Substitutions in a minibinder against a Bacteroidota fibronectin type III domain-containing protein

The starting design, a 92-residue minibinder, lay against a sheet of this bacterial protein.

Target: MIKFTAFVVIVALRIMYQPSPAQKDIAPFASPSPLPTTTISAPAKLISIDGSIKNNKVILNWEVGDNETADQFEVEKSTDGKNYIMAALVFGTDKSETDKYQFYEKAGSQRFLYRIKLINKDRKTEYSTVVEINPNV

Starting design: QLLLKNKIFIFLYFVNGVFYVATLKPSDNIYKMKDDDGKIVTKYQLDADHYKLDEDGEFVLWEEFFVLYTEDQEESVLERVYRVIEEKLAAQ

Predicted starting complex, target first:
Amino acid sequence: MIKFTAFVVIVALRIMYQPSPAQKDIAPFASPSPLPTTTISAPAKLISIDGSIKNNKVILNWEVGDNETADQFEVEKSTDGKNYIMAALVFGTDKSETDKYQFYEKAGSQRFLYRIKLINKDRKTEYSTVVEINPNV
Amino acid sequence: QLLLKNKIFIFLYFVNGVFYVATLKPSDNIYKMKDDDGKIVTKYQLDADHYKLDEDGEFVLWEEFFVLYTEDQEESVLERVYRVIEEKLAAQ
Repeated sequence: MIKFTAFVVIVALRIMYQPSPAQKDIAPFASPSPLPTTTISAPAKLISIDGSIKNNKVILNWEVGDNETADQFEVEKSTDGKNYIMAALVFGTDKSETDKYQFYEKAGSQRFLYRIKLINKDRKTEYSTVVEINPNV
Repeated sequence: QLLLKNKIFIFLYFVNGVFYVATLKPSDNIYKMKDDDGKIVTKYQLDADHYKLDEDGEFVLWEEFFVLYTEDQEESVLERVYRVIEEKLAAQ
């Protein structure tokens, strides 16, 4: 009990003090010489996605090119293809070149359409193609 | 995963006059899968439930989702989730 209480207080204080950073940071040309630092890479991109049902679980796999710049993925699902909800959050691995990612959840009886929303470190987004998972086939 | 086991993490946010509570709880769901090299990769899950406090003082469910992470992400996962939640609230 006390350990949870102490942790909650620490997290709460941090959060309550963050909502007002006064910034608009038009940082004037703070970049050093571009030659010594080549941390800017091509934006990550979704190469492929596939999905299946095995052992009563939905499994999605996707592959990402220029993976170092991928920050996170939101796994979205829908029953009608129009309204998507976020089912899961998956974080980028920071590996260079290509990498592969996985999502899983218990399969129910409901057919779902899945897609991956890639969010790059520069905050630009990209969606995968849609994958249909139908437990009744 | 002793680092997150048996712990409940609570994040509190005050955004545009609205108070939000996000809870993260380790799940018993652990998945082991093989990668392309045949190596076993273990995936862990956090269950996220987000509420906002309405004008009557009652918590209303605002969003729920899973966070899936691997062993090498365990030390960073809470901060990364915190950033995601903060960004979503700021975009409202």

The binder's fifth strand paired with a target strand, with Phe66 and Leu68 making backbone hydrogen bonds to target Ala87 and Leu89. Its helix covered target Leu89 and Phe91 and formed salt bridges with target Asp71, Glu74 and Arg123. All structures and binding effects here are a model's estimates, presumably sensible but never measured. Each design was compared with the best so far, called the working design.

K43D was predicted to weaken binding greatly. Lys43, on the binder's fourth strand, had only grazed target Gln102, yet with aspartate the binder could not be placed reliably. So faint a contact does not explain this, although aspartate's poor fit to strands may have mattered.

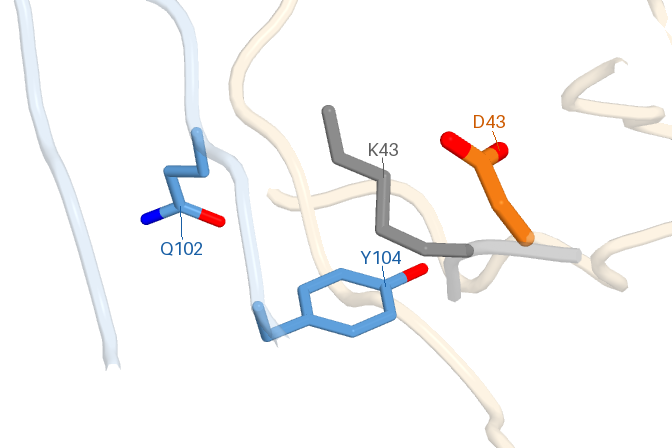
K43D near target Gln102 and Tyr104, overlaid on the earlier pose, with the old side chain gray, the new one orange and target residues blue. Here and below, any dashes link polar atoms that lie close in one sampled model; the text counts only contacts that most of the models share.

With F65L and L68M, predicted affinity fell sharply. On the pairing strand, Phe65 had rested against target Met86 and Leu89, and Leu68 against target Val90 and Phe103. Both replacements were hydrophobic but differently shaped, and no dependable complex emerged. Either could have been responsible.

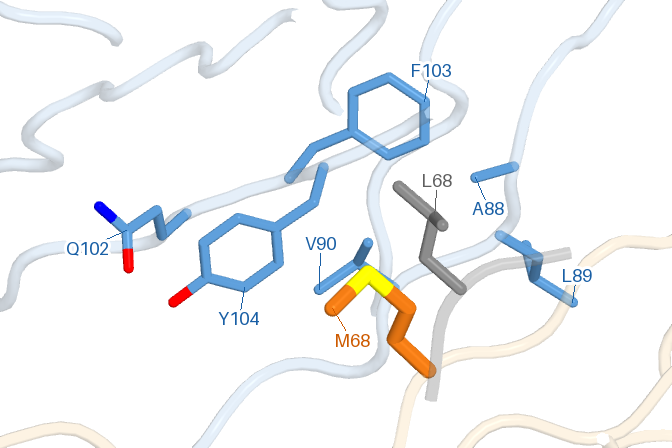
L68M beside target Leu89, Val90 and Phe103.

Combining F14L with K43D made the modelled interaction much weaker. Phe14, on the binder's first strand, had no lasting target contact. The placement again became uncertain, as with K43D alone, so this revealed little about Leu14.

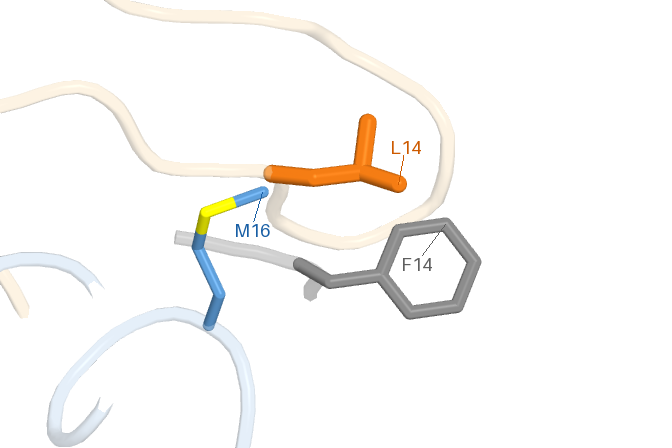
F14L with target Met16.

E79D and K88M, both in the helix, were predicted to weaken binding substantially. The binder moved, and Asp79 lost the glutamate's faint contact with target Arg14. Met88 still touched target Met86 but, being uncharged, gave up the salt bridge to target Glu74, a plausible cost.

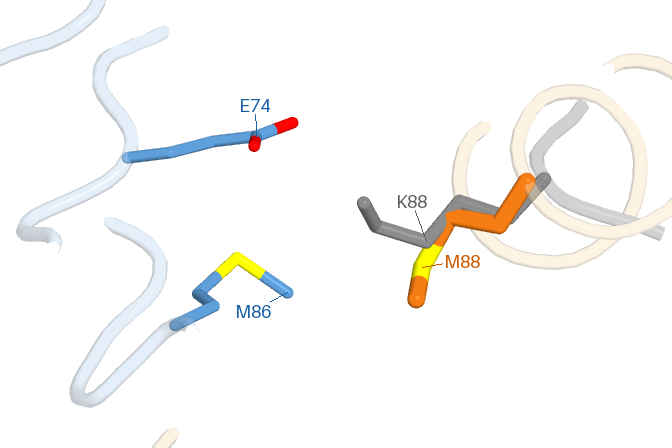
K88M beside target Glu74 and Met86.

Predicted affinity fell steeply with F11I, F14H and R80S, and no reliable placement remained. Neither phenylalanine had consistently touched the target. Arg80, in the helix, had bonded to both the side chain and backbone of target Asp71 while lying against target Phe91. Serine lacks that reach and charge, though disturbance of the binder's fold was also possible.

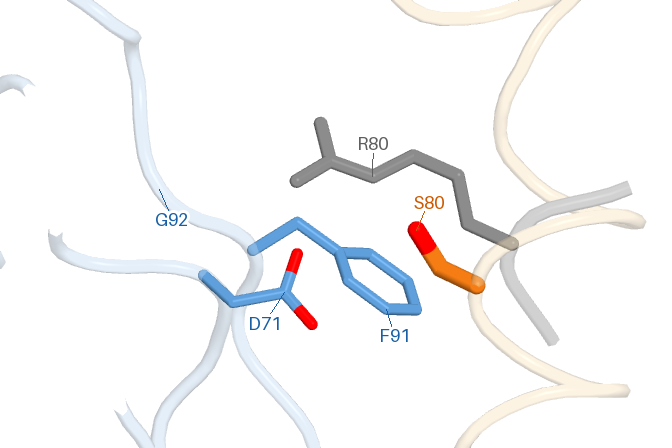
R80S, overlaid on the earlier pose, near target Asp71, Phe91 and Gly92.

E63P with Q73E left the modelled interaction far weaker. Glu63, on the pairing strand, had brushed target Met86, which proline did not. Gln73, in the helix, had hydrogen-bonded to the backbone of target Phe91 and Gly92; glutamate, lacking an amide donor, merely leaned on Phe91. As the binder moved, Leu68 lost target Phe103 and Val81 lost target Phe91.

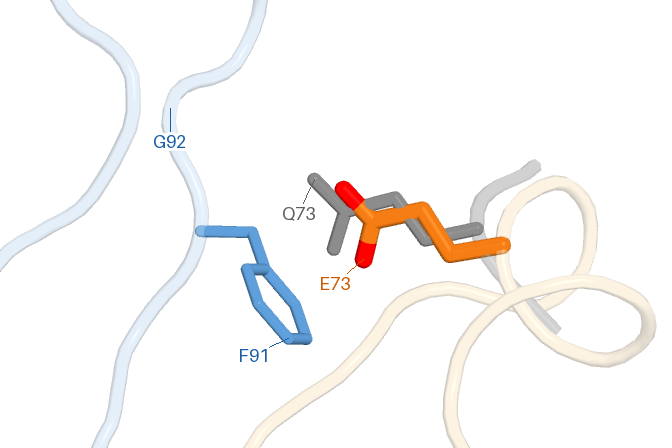
Q73E near target Phe91 and Gly92, with the old binder overlaid on the new pose.

E64T and L68A left predicted affinity essentially unchanged, and were not kept. Residue 64 skimmed target Met86 either way. Ala68 retained the backbone bond to target Leu89 but lost contact with target Val90 and Phe103. In the adjusted complex, binder Phe66 reached Phe103, perhaps compensating, while Asp36 lost its packing against target Lys100.

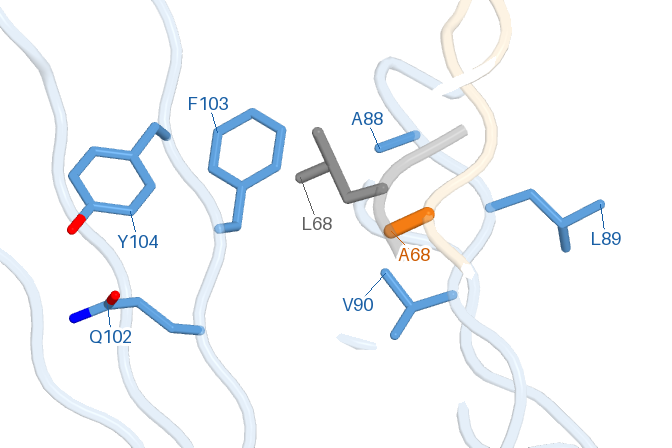
L68A beside target Leu89, Val90 and Phe103.

I8M and F14K were predicted to weaken binding considerably. Neither the loop position nor the strand position held a target contact before or after. The binder resettled, Tyr31 gaining a backbone bond to target Tyr104 and Arg80 losing one to target Asp71, so the effect seemed indirect.

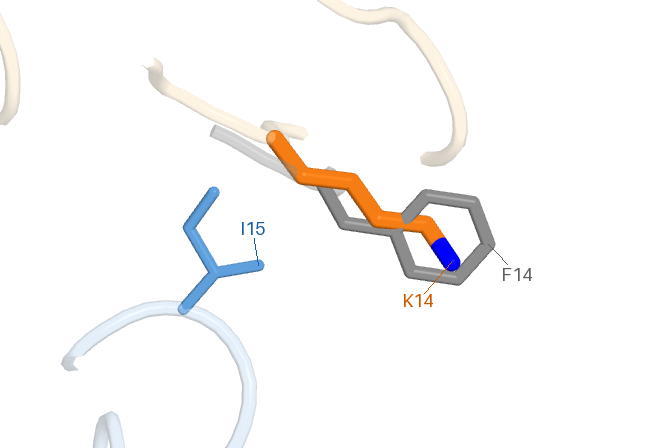
F14K with target Ile15.

V67F alone brought a large fall in predicted affinity. On the pairing strand, valine had touched target Leu89, and phenylalanine reached Phe91 too. Its bulk apparently displaced the binder: Ile30 and Tyr31 gained bonds to target Tyr104, but Phe65, Leu68 and Asp36 lost packing against target Leu89, Phe103 and Lys100, respectively.

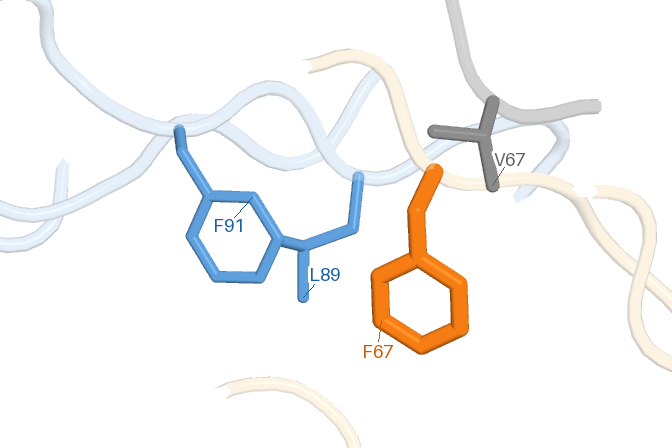
V67F beside target Leu89 and Phe91.

The modelled interaction became far weaker with F66N and V77A, and the placement was uncertain. Phe66 had paired with target Ala87 and Leu89, and Val77, in the helix, had covered target Phe91. Asparagine is polar and suits strands poorly, while alanine offers less hydrophobic surface, so both may have contributed.

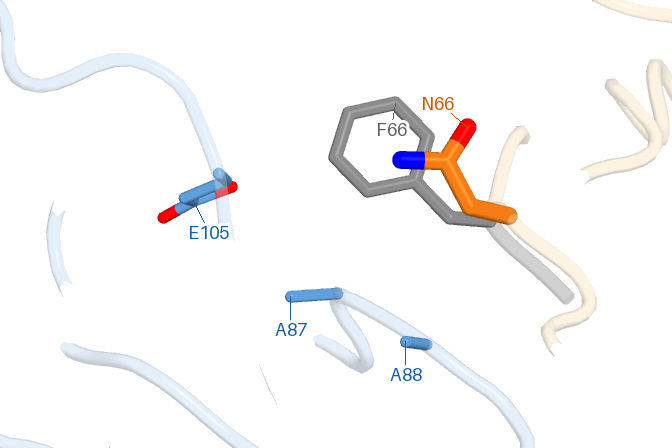
F66N near target Ala87, Ala88 and Glu105.

Y13L was predicted to strengthen binding and became the working design. Neither side chain on this first-strand position consistently touched the target. The binder's seating changed, but direct contacts did not explain the gain.

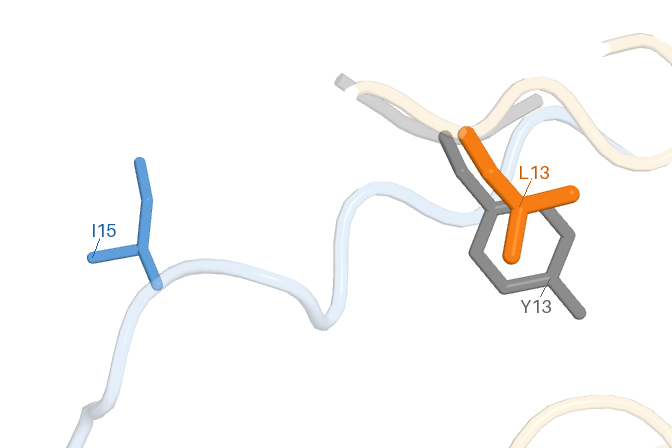
Y13L with target Ile15.

Predicted affinity rose with F66A and V84T, and both were carried forward. Ala66 preserved the strand pairing and touched target Ala88 in place of Phe103. In the helix, Thr84, similar in shape to valine, stayed against target Leu89. Binder Asn29 and Ile30 gained hydrogen bonds to target Tyr104, and Met33 reached target Lys100, possibly because removing the ring let the sheets settle differently.

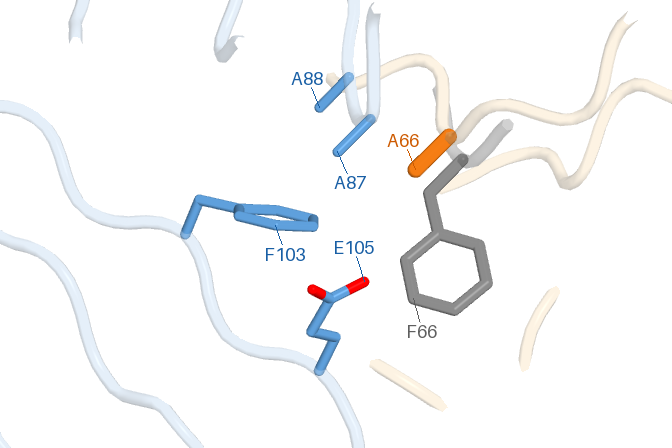
F66A near target Ala87, Ala88 and Phe103.

V41Q, K43F and A66V together made the modelled interaction stronger and were retained. On the fourth strand, Gln41 newly brushed target Thr93, while Phe43 sat against target Thr93 and Tyr101, which lysine had only skimmed. Val66 kept the pairing and reached both target Ala88 and Phe103. Binder Asp35 met target Lys95, although the contacts just gained by Ile30 and Met33 disappeared. Fuller hydrophobic packing probably helped, but no substitution was isolated.

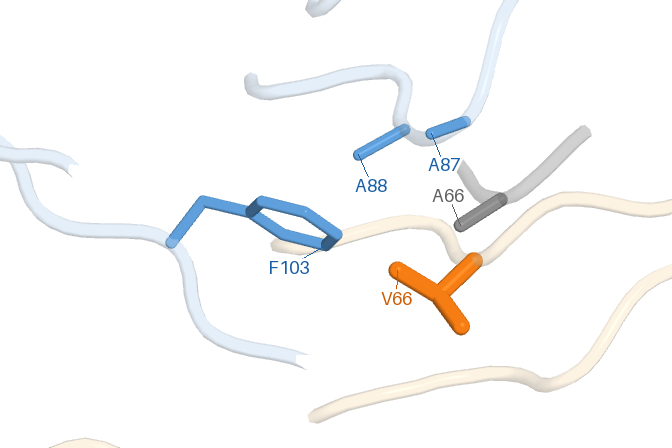
A66V beside target Ala87, Ala88 and Phe103.

With L13Y, D35S and V66P, predicted affinity fell. Residue 13 reverted to the previously less favorable tyrosine, still without target contact. Ser35, on the third strand, gave up a salt bridge to target Lys95. Pro66 still touched target Ala88 and Phe103 but, having no backbone NH, lost the hydrogen bond to target Ala87. Each offered a plausible cause.

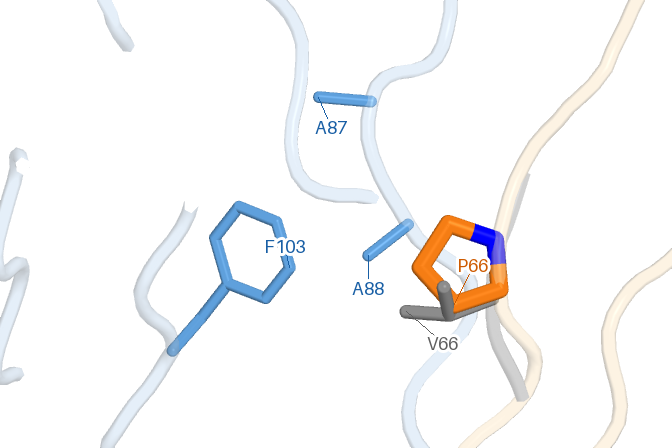
V66P beside target Ala87, Ala88 and Phe103.

D36R and R83D made no appreciable difference to predicted binding and were dropped. Binder loop residue 36 exchanged bonds to target Thr98 and Lys100 for a salt bridge with target Glu97. Helix residue 83 traded target Asp71 for Arg14. Both reversals also removed a nearby like charge, so gains and losses may have balanced.

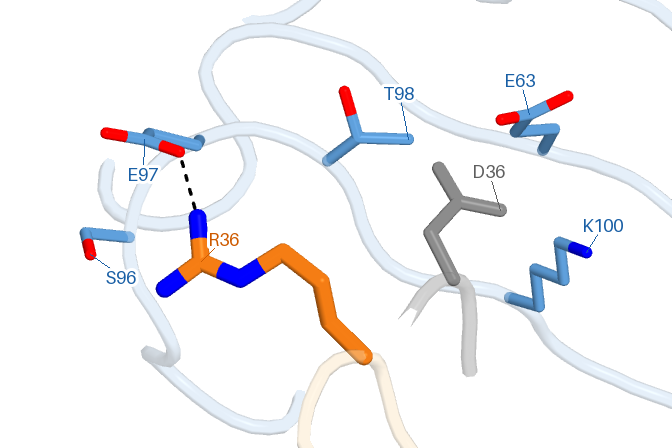
D36R among target Glu63, Glu97, Thr98 and Lys100.

The modelled interaction held steady with M33V and D36S, which were not adopted. On the third strand, Val33 touched target Lys100 and Tyr101, where methionine had touched Tyr101 and Gln102. Ser36 only grazed target Thr98 and Lys100, losing the salt bridge but easing repulsion from target Glu63. The binder moved, and Asp35 lost its packing against target Lys95.

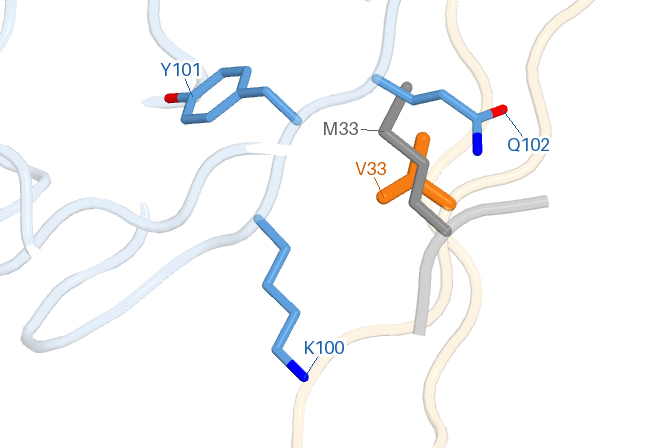
M33V beside target Lys100, Tyr101 and Gln102.

The best design overall carried Y13L, V41Q, K43F, F66V and V84T. Its interface was confidently modelled, and its predicted binding was far stronger than at the start.

Final design: QLLLKNKIFIFLLFVNGVFYVATLKPSDNIYKMKDDDGKIQTFYQLDADHYKLDEDGEFVLWEEFVVLYTEDQEESVLERVYRTIEEKLAAQ

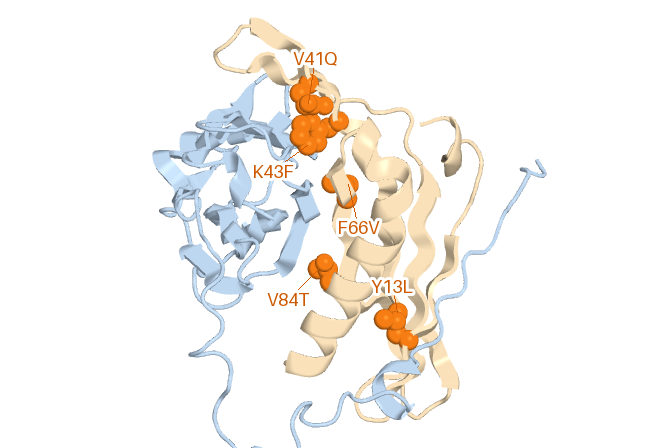
The final complex, target pale blue and binder pale orange, with side chains that differ from the start as orange spheres.

The predictions favored unbroken backbone pairing of binder residues 66 and 68 with target Ala87, Leu89 and Phe91. Along that strand, the best design had Phe65 against target Met86, a compact hydrophobic residue at 66, and valine at 67. Nearby, it placed aromatic Phe43 against target Tyr101 and Tyr31 against target Tyr104. Its helix covered target Phe91 with Val77 and Val81, offered the Gln73 amide to the target backbone, and matched Arg80, Glu87 and Lys88 to target Asp71, Arg123 and Glu74. Leucine was preferred to tyrosine at 13, while binder positions 33, 36 and 83 appeared tolerant.

The predictions argued most directly against aspartate at 43 and phenylalanine at 67. With less certainty, because the substitutions came in groups, they also disfavored proline in the pairing strand, asparagine at 66, replacing Phe14, and stripping the polar contacts of Gln73, Arg80 or Lys88.